Mutating an antibody Fv against an Rrf2 family regulator

The target is an Rrf2 family transcriptional regulator from Alphaproteobacteria: MQLTAFTDYSLRALIYLAVSDGRQVSSREIAESYGISVHHVAKVCKWLVNEGYATATRGKGGGLRLAIAPEKIKIGEVVRRAERGTGLVECMRGRDGSCAIESACGLIAVLNDAHRAFFETLDRYSLADATANKRGIAKLLRQPELES

The starting binder is an antibody Fv: VH: DVQLQESGPSLVKPSQTLSLTCSVTGDSIAIGLWSWIRKFPGNRLEYMGFVYDAGDTYYNPSLKSRISITRDTSKNQYYLDLNSVTTEDTATYYCANLDDGYWGQGTLVTVSA VL: DIVLTQSPATLSVTPGNSVSLSCRASQSVSNELHWYQQKSHESPRLLIKYATERNSGIPSRFSGSGSGTDFTLSINSVETEDFGMYFCQQDYSEPLTFGGGTKLEIK

The site centres on a helical stretch of the target that presents Val38, His39, His40, Lys43 and Lys46. Ser27 and Arg28 lie nearby, as do Ala56 and a glycine-rich loop following Arg58. The heavy chain covers most of this rather basic surface, while the light chain gathers around target His39, His40 and Lys43.

Binder residues are labelled heavy or light, and numbering is sequential along each chain. All structures and changes in binding here are computed, and none is measured. Each variant is compared with the reference, the best design up to that point.

1. The first variant is heavy Ala54Asp/light Tyr92Glu. The alanine, in CDR-H2, rests against target Gly61 and Gly62, and the tyrosine, in CDR-L3, grazes target Ser37, His39 and His40. Introducing the pair leaves predicted affinity about the same, so the starting design remains the reference. Heavy Asp54 hydrogen-bonds to the backbone of target Gly62, while light Glu92 stays peripheral. Heavy Ser28 loses its hydrogen bond to target Arg58, which may offset the gain.

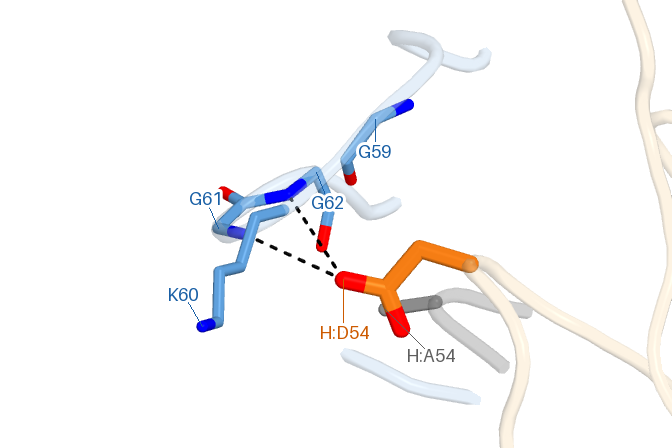
Heavy Ala54Asp beside target Gly59 to Gly62, with the old side chain gray, the new one orange and target residues blue. In every panel, a dashed line is a polar contact in that particular model; a bond that most other predictions lack is treated as absent in the text.

2. Light Glu32Gln/Tyr92Asn changes the same tyrosine and a CDR-L1 glutamate that hydrogen-bonds to target His40 and forms a salt bridge with Lys43. In our computational screen, the pair is predicted to weaken binding, and it is dropped. Light Gln32 still lies against target His40 but makes neither polar interaction, and light Asn92 makes only glancing contact. Heavy-chain contacts also rearrange, so the loss cannot be pinned on the salt bridge.

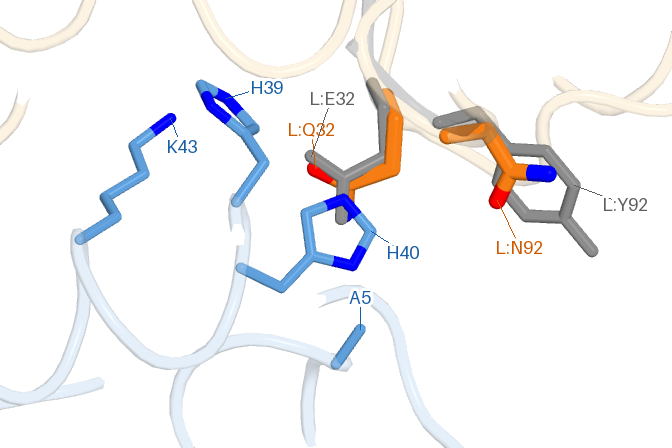
Light Glu32Gln/Tyr92Asn with target His39, His40 and Lys43.

3. Heavy Asp99Asn/light Tyr92Glu neutralizes a CDR-H3 aspartate lying against target Lys43 and again replaces the peripheral tyrosine. This is likely an improvement, and it becomes the reference. Heavy Asn99 sits against the same lysine, and light Glu92 only brushes target His39 and His40. No new interaction appears, so the contacts do not explain the gain.

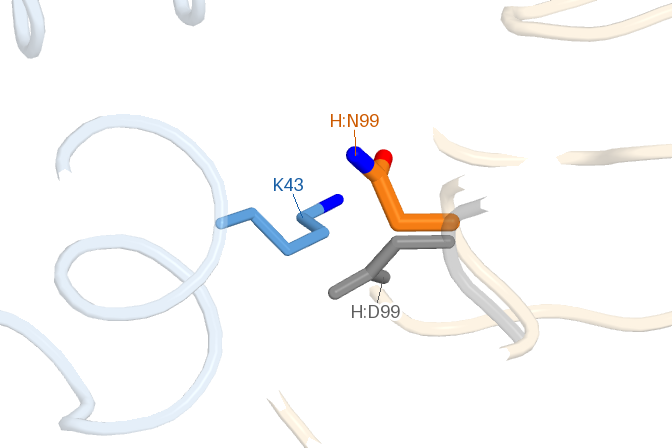
Heavy Asp99Asn beside target Lys43.

4. Heavy Ser28Asn/Ile31Trp alters CDR-H1, where the serine skims target Arg58 and the isoleucine nestles among target Cys45, Lys46, Val49, Ala56 and Leu64. When we try it, binding drops, per the model, and the reference stands. Heavy Asn28 now leans on the arginine, but Trp31 retains only target Ala56 and Leu64. The indole probably fits this largely hydrophobic patch less well than a compact, branched side chain does.

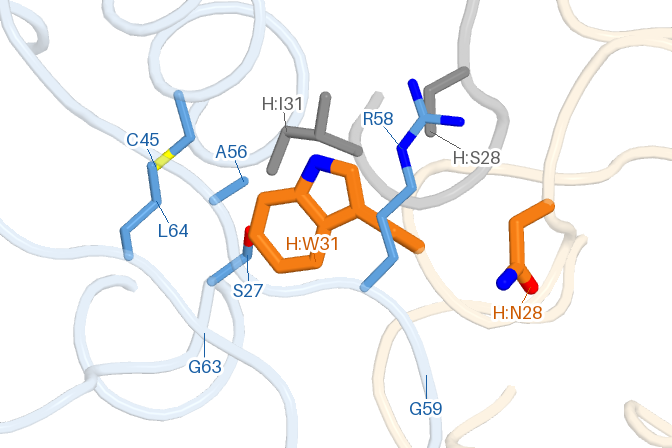
Heavy Ser28Asn/Ile31Trp with target Cys45, Ala56, Arg58 and Leu64.

5. Heavy Ala54Asn/Asp100Trp replaces an alanine now at the fringe of target Gly61 and Gly62, and a CDR-H3 aspartate salt-bridged to target Lys46. With these introduced, predicted affinity falls sharply, and neither is kept. Heavy Asn54 hydrogen-bonds to the target Gly62 backbone, Trp100 lies against the lysine, and light Glu94 loses its hydrogen bond to target His39. A bulky ring in place of an acid may suit this basic spot poorly, though the variant does not separate the mutations.

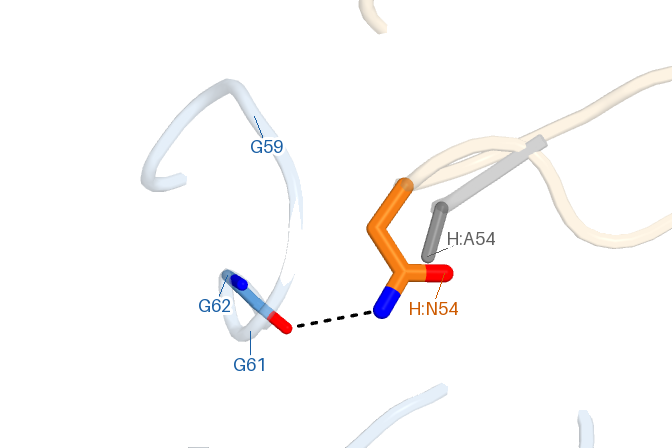
Heavy Ala54Asn near target Gly59, Gly61 and Gly62.

6. Heavy Asp27Ser/light Leu96Pro changes a CDR-H1 aspartate that also pairs with target Lys46, and a CDR-L3 leucine that supports target His39. Introducing them greatly decreases modelled affinity, so the reference is unchanged. The serine hardly reaches the lysine, the proline has no stable contact with the target, and light Tyr50 loses its hydrogen bond to target Lys43. The missing charge pair, a proline-strained loop or both could be responsible.

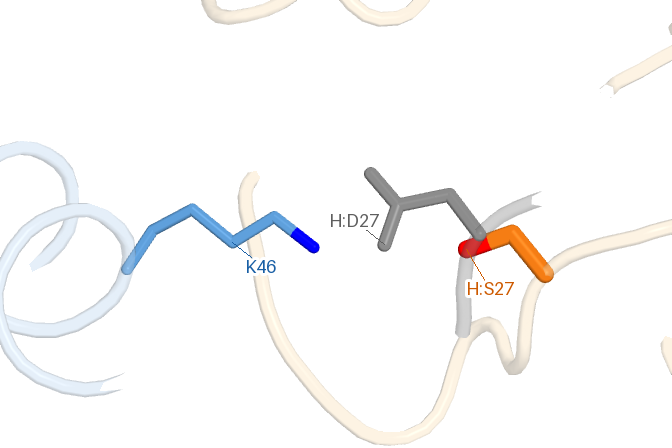
Heavy Asp27Ser beside target Lys46.

7. Heavy Ala30Ile enlarges a CDR-H1 residue that has no lasting target contact in the current reference. The screen predicts stronger binding, and the mutation is carried forward. The isoleucine packs against target Ala56 and Arg58, so the benefit probably comes from burying more nonpolar surface. As the only mutation, it earns the credit, and the gain comes even though heavy Asp100 loses its salt bridge to target Lys46.

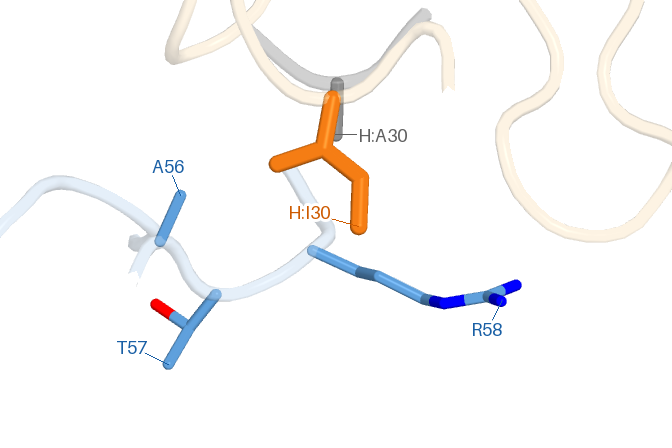
Heavy Ala30Ile with target Ala56, Thr57 and Arg58.

8. Heavy Gly32Asn/light Leu96Phe adds bulk at a CDR-H1 glycine just within reach of target Ala42 and Lys46, and at the leucine against target His39. This is likely a major setback, and it is discarded. The asparagine contacts the lysine and the phenylalanine meets the histidine, but heavy Ile30 leaves target Ala56 and light Asp91 loses its backbone hydrogen bond to target His40. The larger side chains may be pushing their neighbours out of place.

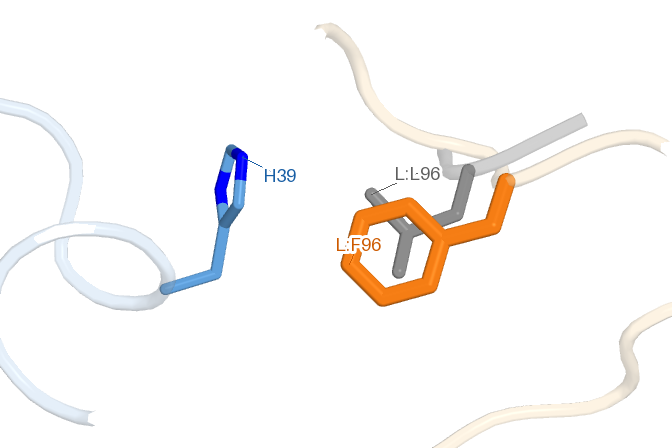
Light Leu96Phe beside target His39.

9. Heavy Phe50Thr/Tyr58Thr removes two CDR-H2 rings, the first packed against target Val38 and His39, the second without a consistent target partner. On trying this pair, we see modelled binding rise, and it becomes the reference. Heavy Thr50 makes no persistent contact, and Thr58 only grazes target Arg28 and Val38. Elsewhere some packing is lost, but heavy Asp53 gains a backbone-to-backbone hydrogen bond with target Gly63, and light Asp91 gains a hydrogen bond to target His39. The smaller residues plausibly let the surrounding loops settle better.

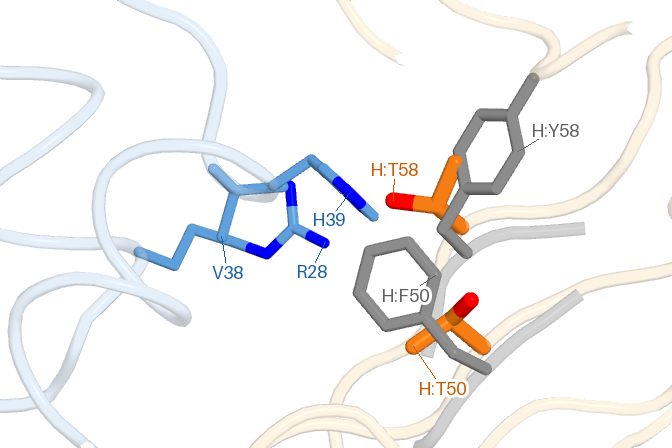
Heavy Phe50Thr/Tyr58Thr with target Arg28, Val38 and His39.

10. Heavy Asp53Ser/Asp56Lys replaces two CDR-H2 acids. The first hydrogen-bonds to the side chain and backbone of target Ser27, as well as to Gly63, and the second forms a salt bridge with target Arg28. With both mutations in place, computed affinity falls steeply, and the reference stays. The complex cannot be modelled reliably, so there are no new contacts to read. Disrupting the hydrogen bonds while setting a lysine beside an arginine is a plausible cause.

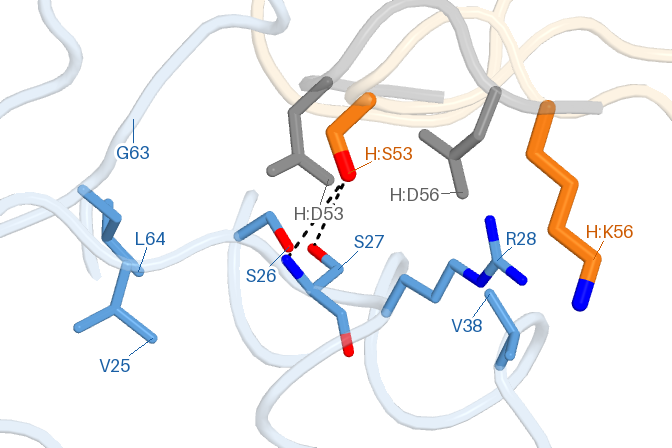
Heavy Asp53Ser/Asp56Lys with target Ser27, Arg28 and Gly63.

11. Heavy Ile31Phe/Tyr52Asp changes the isoleucine seated on target Cys45, Lys46, Val49 and Ala56, and a CDR-H2 tyrosine covering target Val38 and Ala42. Introducing the pair markedly decreases predicted affinity, and it is set aside. Heavy Asp52 gains a salt bridge to target Arg28 but gives up the tyrosine's packing, and heavy Phe31 loses target Cys45. The binder also shifts, and heavy Asp53 loses its bond to target Gly63. The new charge pair apparently cannot make up for a poorer fit.

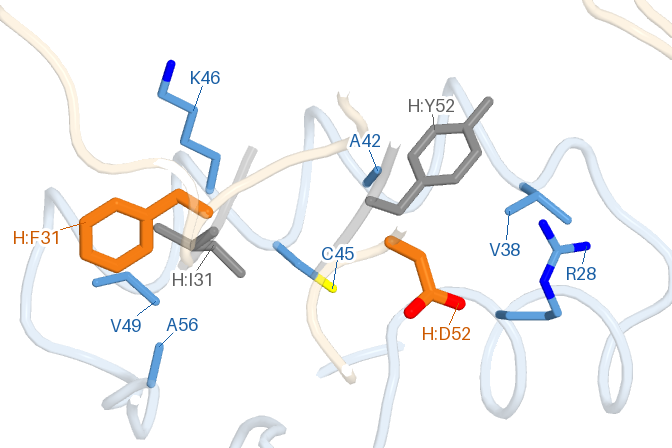
Heavy Ile31Phe/Tyr52Asp with target Arg28, Val38, Ala42, Cys45 and Val49.

12. Heavy Asn99Asp restores the original acid where the asparagine lies against target Lys43. This is likely a wash, so the asparagine stays. The aspartate makes the same contact without forming a salt bridge, which suggests that charge matters little here. That hints at a role for light Tyr92Glu in variant 3, but variant 1 includes it without a gain, so the credit remains uncertain.

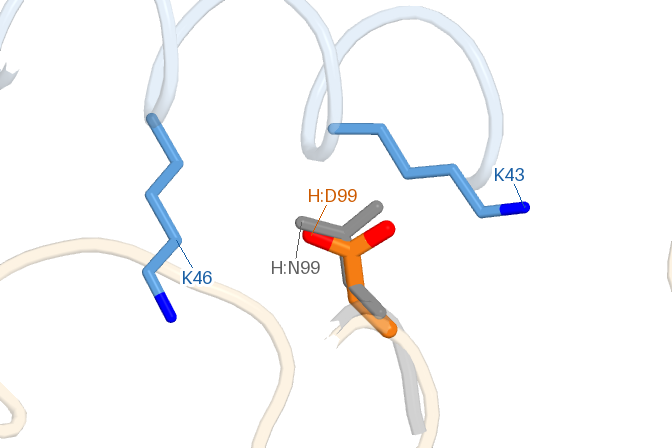
Heavy Asn99Asp with target Lys43 and Lys46.

13. Light Glu32Asp/Leu96Val shortens both the glutamate that meets target His40 and Lys43 and the leucine against target His39. When these are tried, binding holds steady, per the model, and the reference is retained. The salt bridge to the lysine disappears, and both new side chains only skim the histidines. Neighbours may compensate, since light Glu92 gains a backbone hydrogen bond to target His40 and light Glu94 settles against target His39.

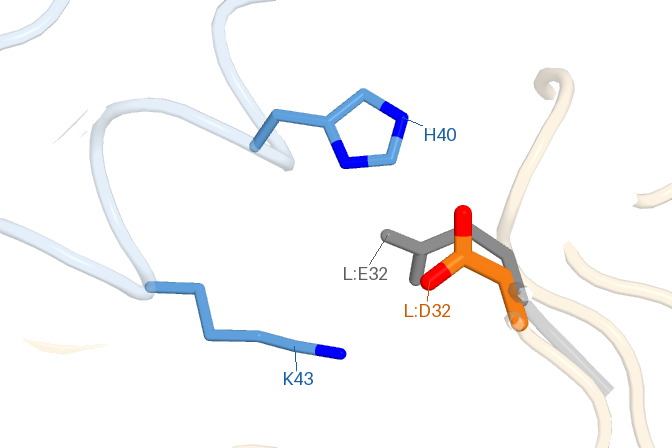
Light Glu32Asp with target His40 and Lys43.

14. Light Glu32Ser/Glu92His removes the acid paired with target Lys43 and another at the edge of target His40. With these introduced, predicted affinity is about level, and neither is adopted. Light Ser32 makes no regular target contact, while His92 forms a backbone hydrogen bond to target His40. The salt bridge from light Glu32 again looks dispensable, perhaps because light Asp91 pairs with the same lysine.

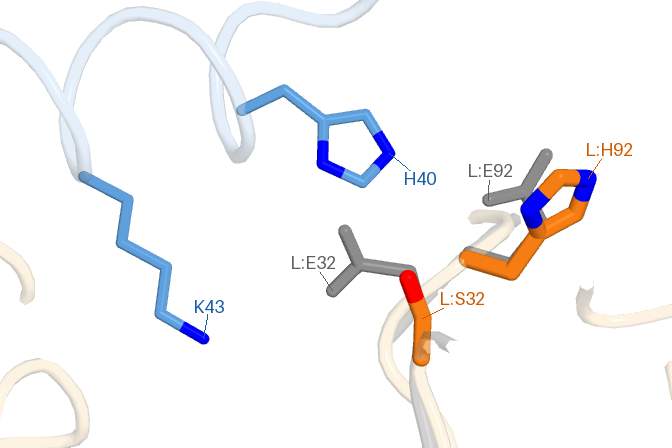
Light Glu32Ser/Glu92His with target His40 and Lys43.

15. Heavy Ser28Ala removes the hydroxyl from a CDR-H1 residue that now just brushes target Lys46. Introducing it leaves expected affinity essentially unchanged, and the serine is kept. The alanine has no settled target contact, as might be expected at the rim of the site. Heavy Thr73 picks up a hydrogen bond to target Arg58, with no evident net benefit.

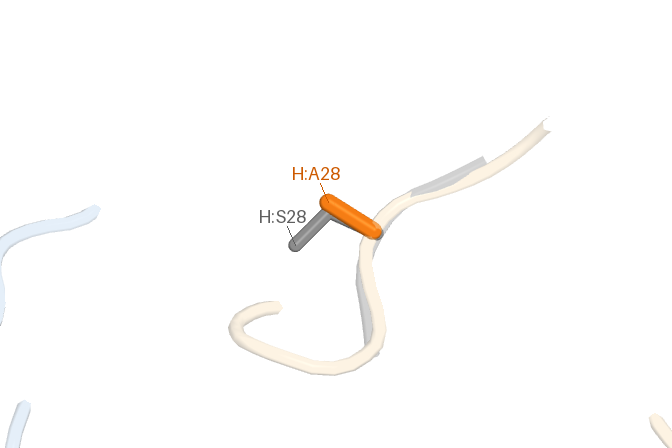
Heavy Ser28Ala, with no target residue close enough to be drawn.

The best design overall is variant 9, which carries heavy Ala30Ile/Phe50Thr/Tyr58Thr/Asp99Asn and light Tyr92Glu. It is predicted to bind far better than the starting Fv, and its interface is modelled with confidence.

Its sequence is: VH: DVQLQESGPSLVKPSQTLSLTCSVTGDSIIIGLWSWIRKFPGNRLEYMGTVYDAGDTTYNPSLKSRISITRDTSKNQYYLDLNSVTTEDTATYYCANLNDGYWGQGTLVTVSA VL: DIVLTQSPATLSVTPGNSVSLSCRASQSVSNELHWYQQKSHESPRLLIKYATERNSGIPSRFSGSGSGTDFTLSINSVETEDFGMYFCQQDESEPLTFGGGTKLEIK

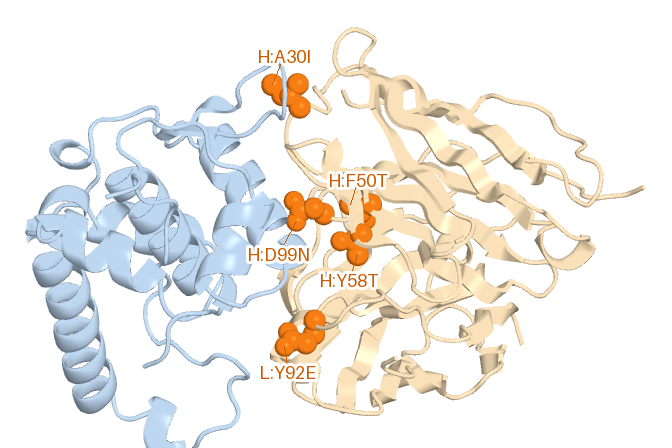
The whole final complex, with the target pale blue, the binder pale orange and the side chains that differ from the start as orange spheres.

Against this target, the predictions favor branched aliphatic side chains at heavy 30 and 31, covering the patch around target Cys45, Val49 and Ala56. Heavy Leu33 and Tyr52 continue that packing along the helix. Around it, the favored design places acids: heavy Asp27 at target Lys46, heavy Asp53 at target Ser27, heavy Asp56 at target Arg28, and light Asp91 at target His39, His40 and Lys43. Threonines at heavy 50 and 58, taken together, do better than the original rings. Light 96 accepts leucine or valine, and there is some latitude at heavy 28 and 99 and light 32 and 92.

The predictions disfavor aromatics at heavy 31, added bulk at heavy 32 or 100, proline or phenylalanine at light 96, and replacing heavy Tyr52 or the acids at heavy 27, 53 and 56. Each of these cautions comes from paired mutations, so the individual blame is inferred. Throughout, a new hydrogen bond or salt bridge has to be weighed against the contacts lost around it.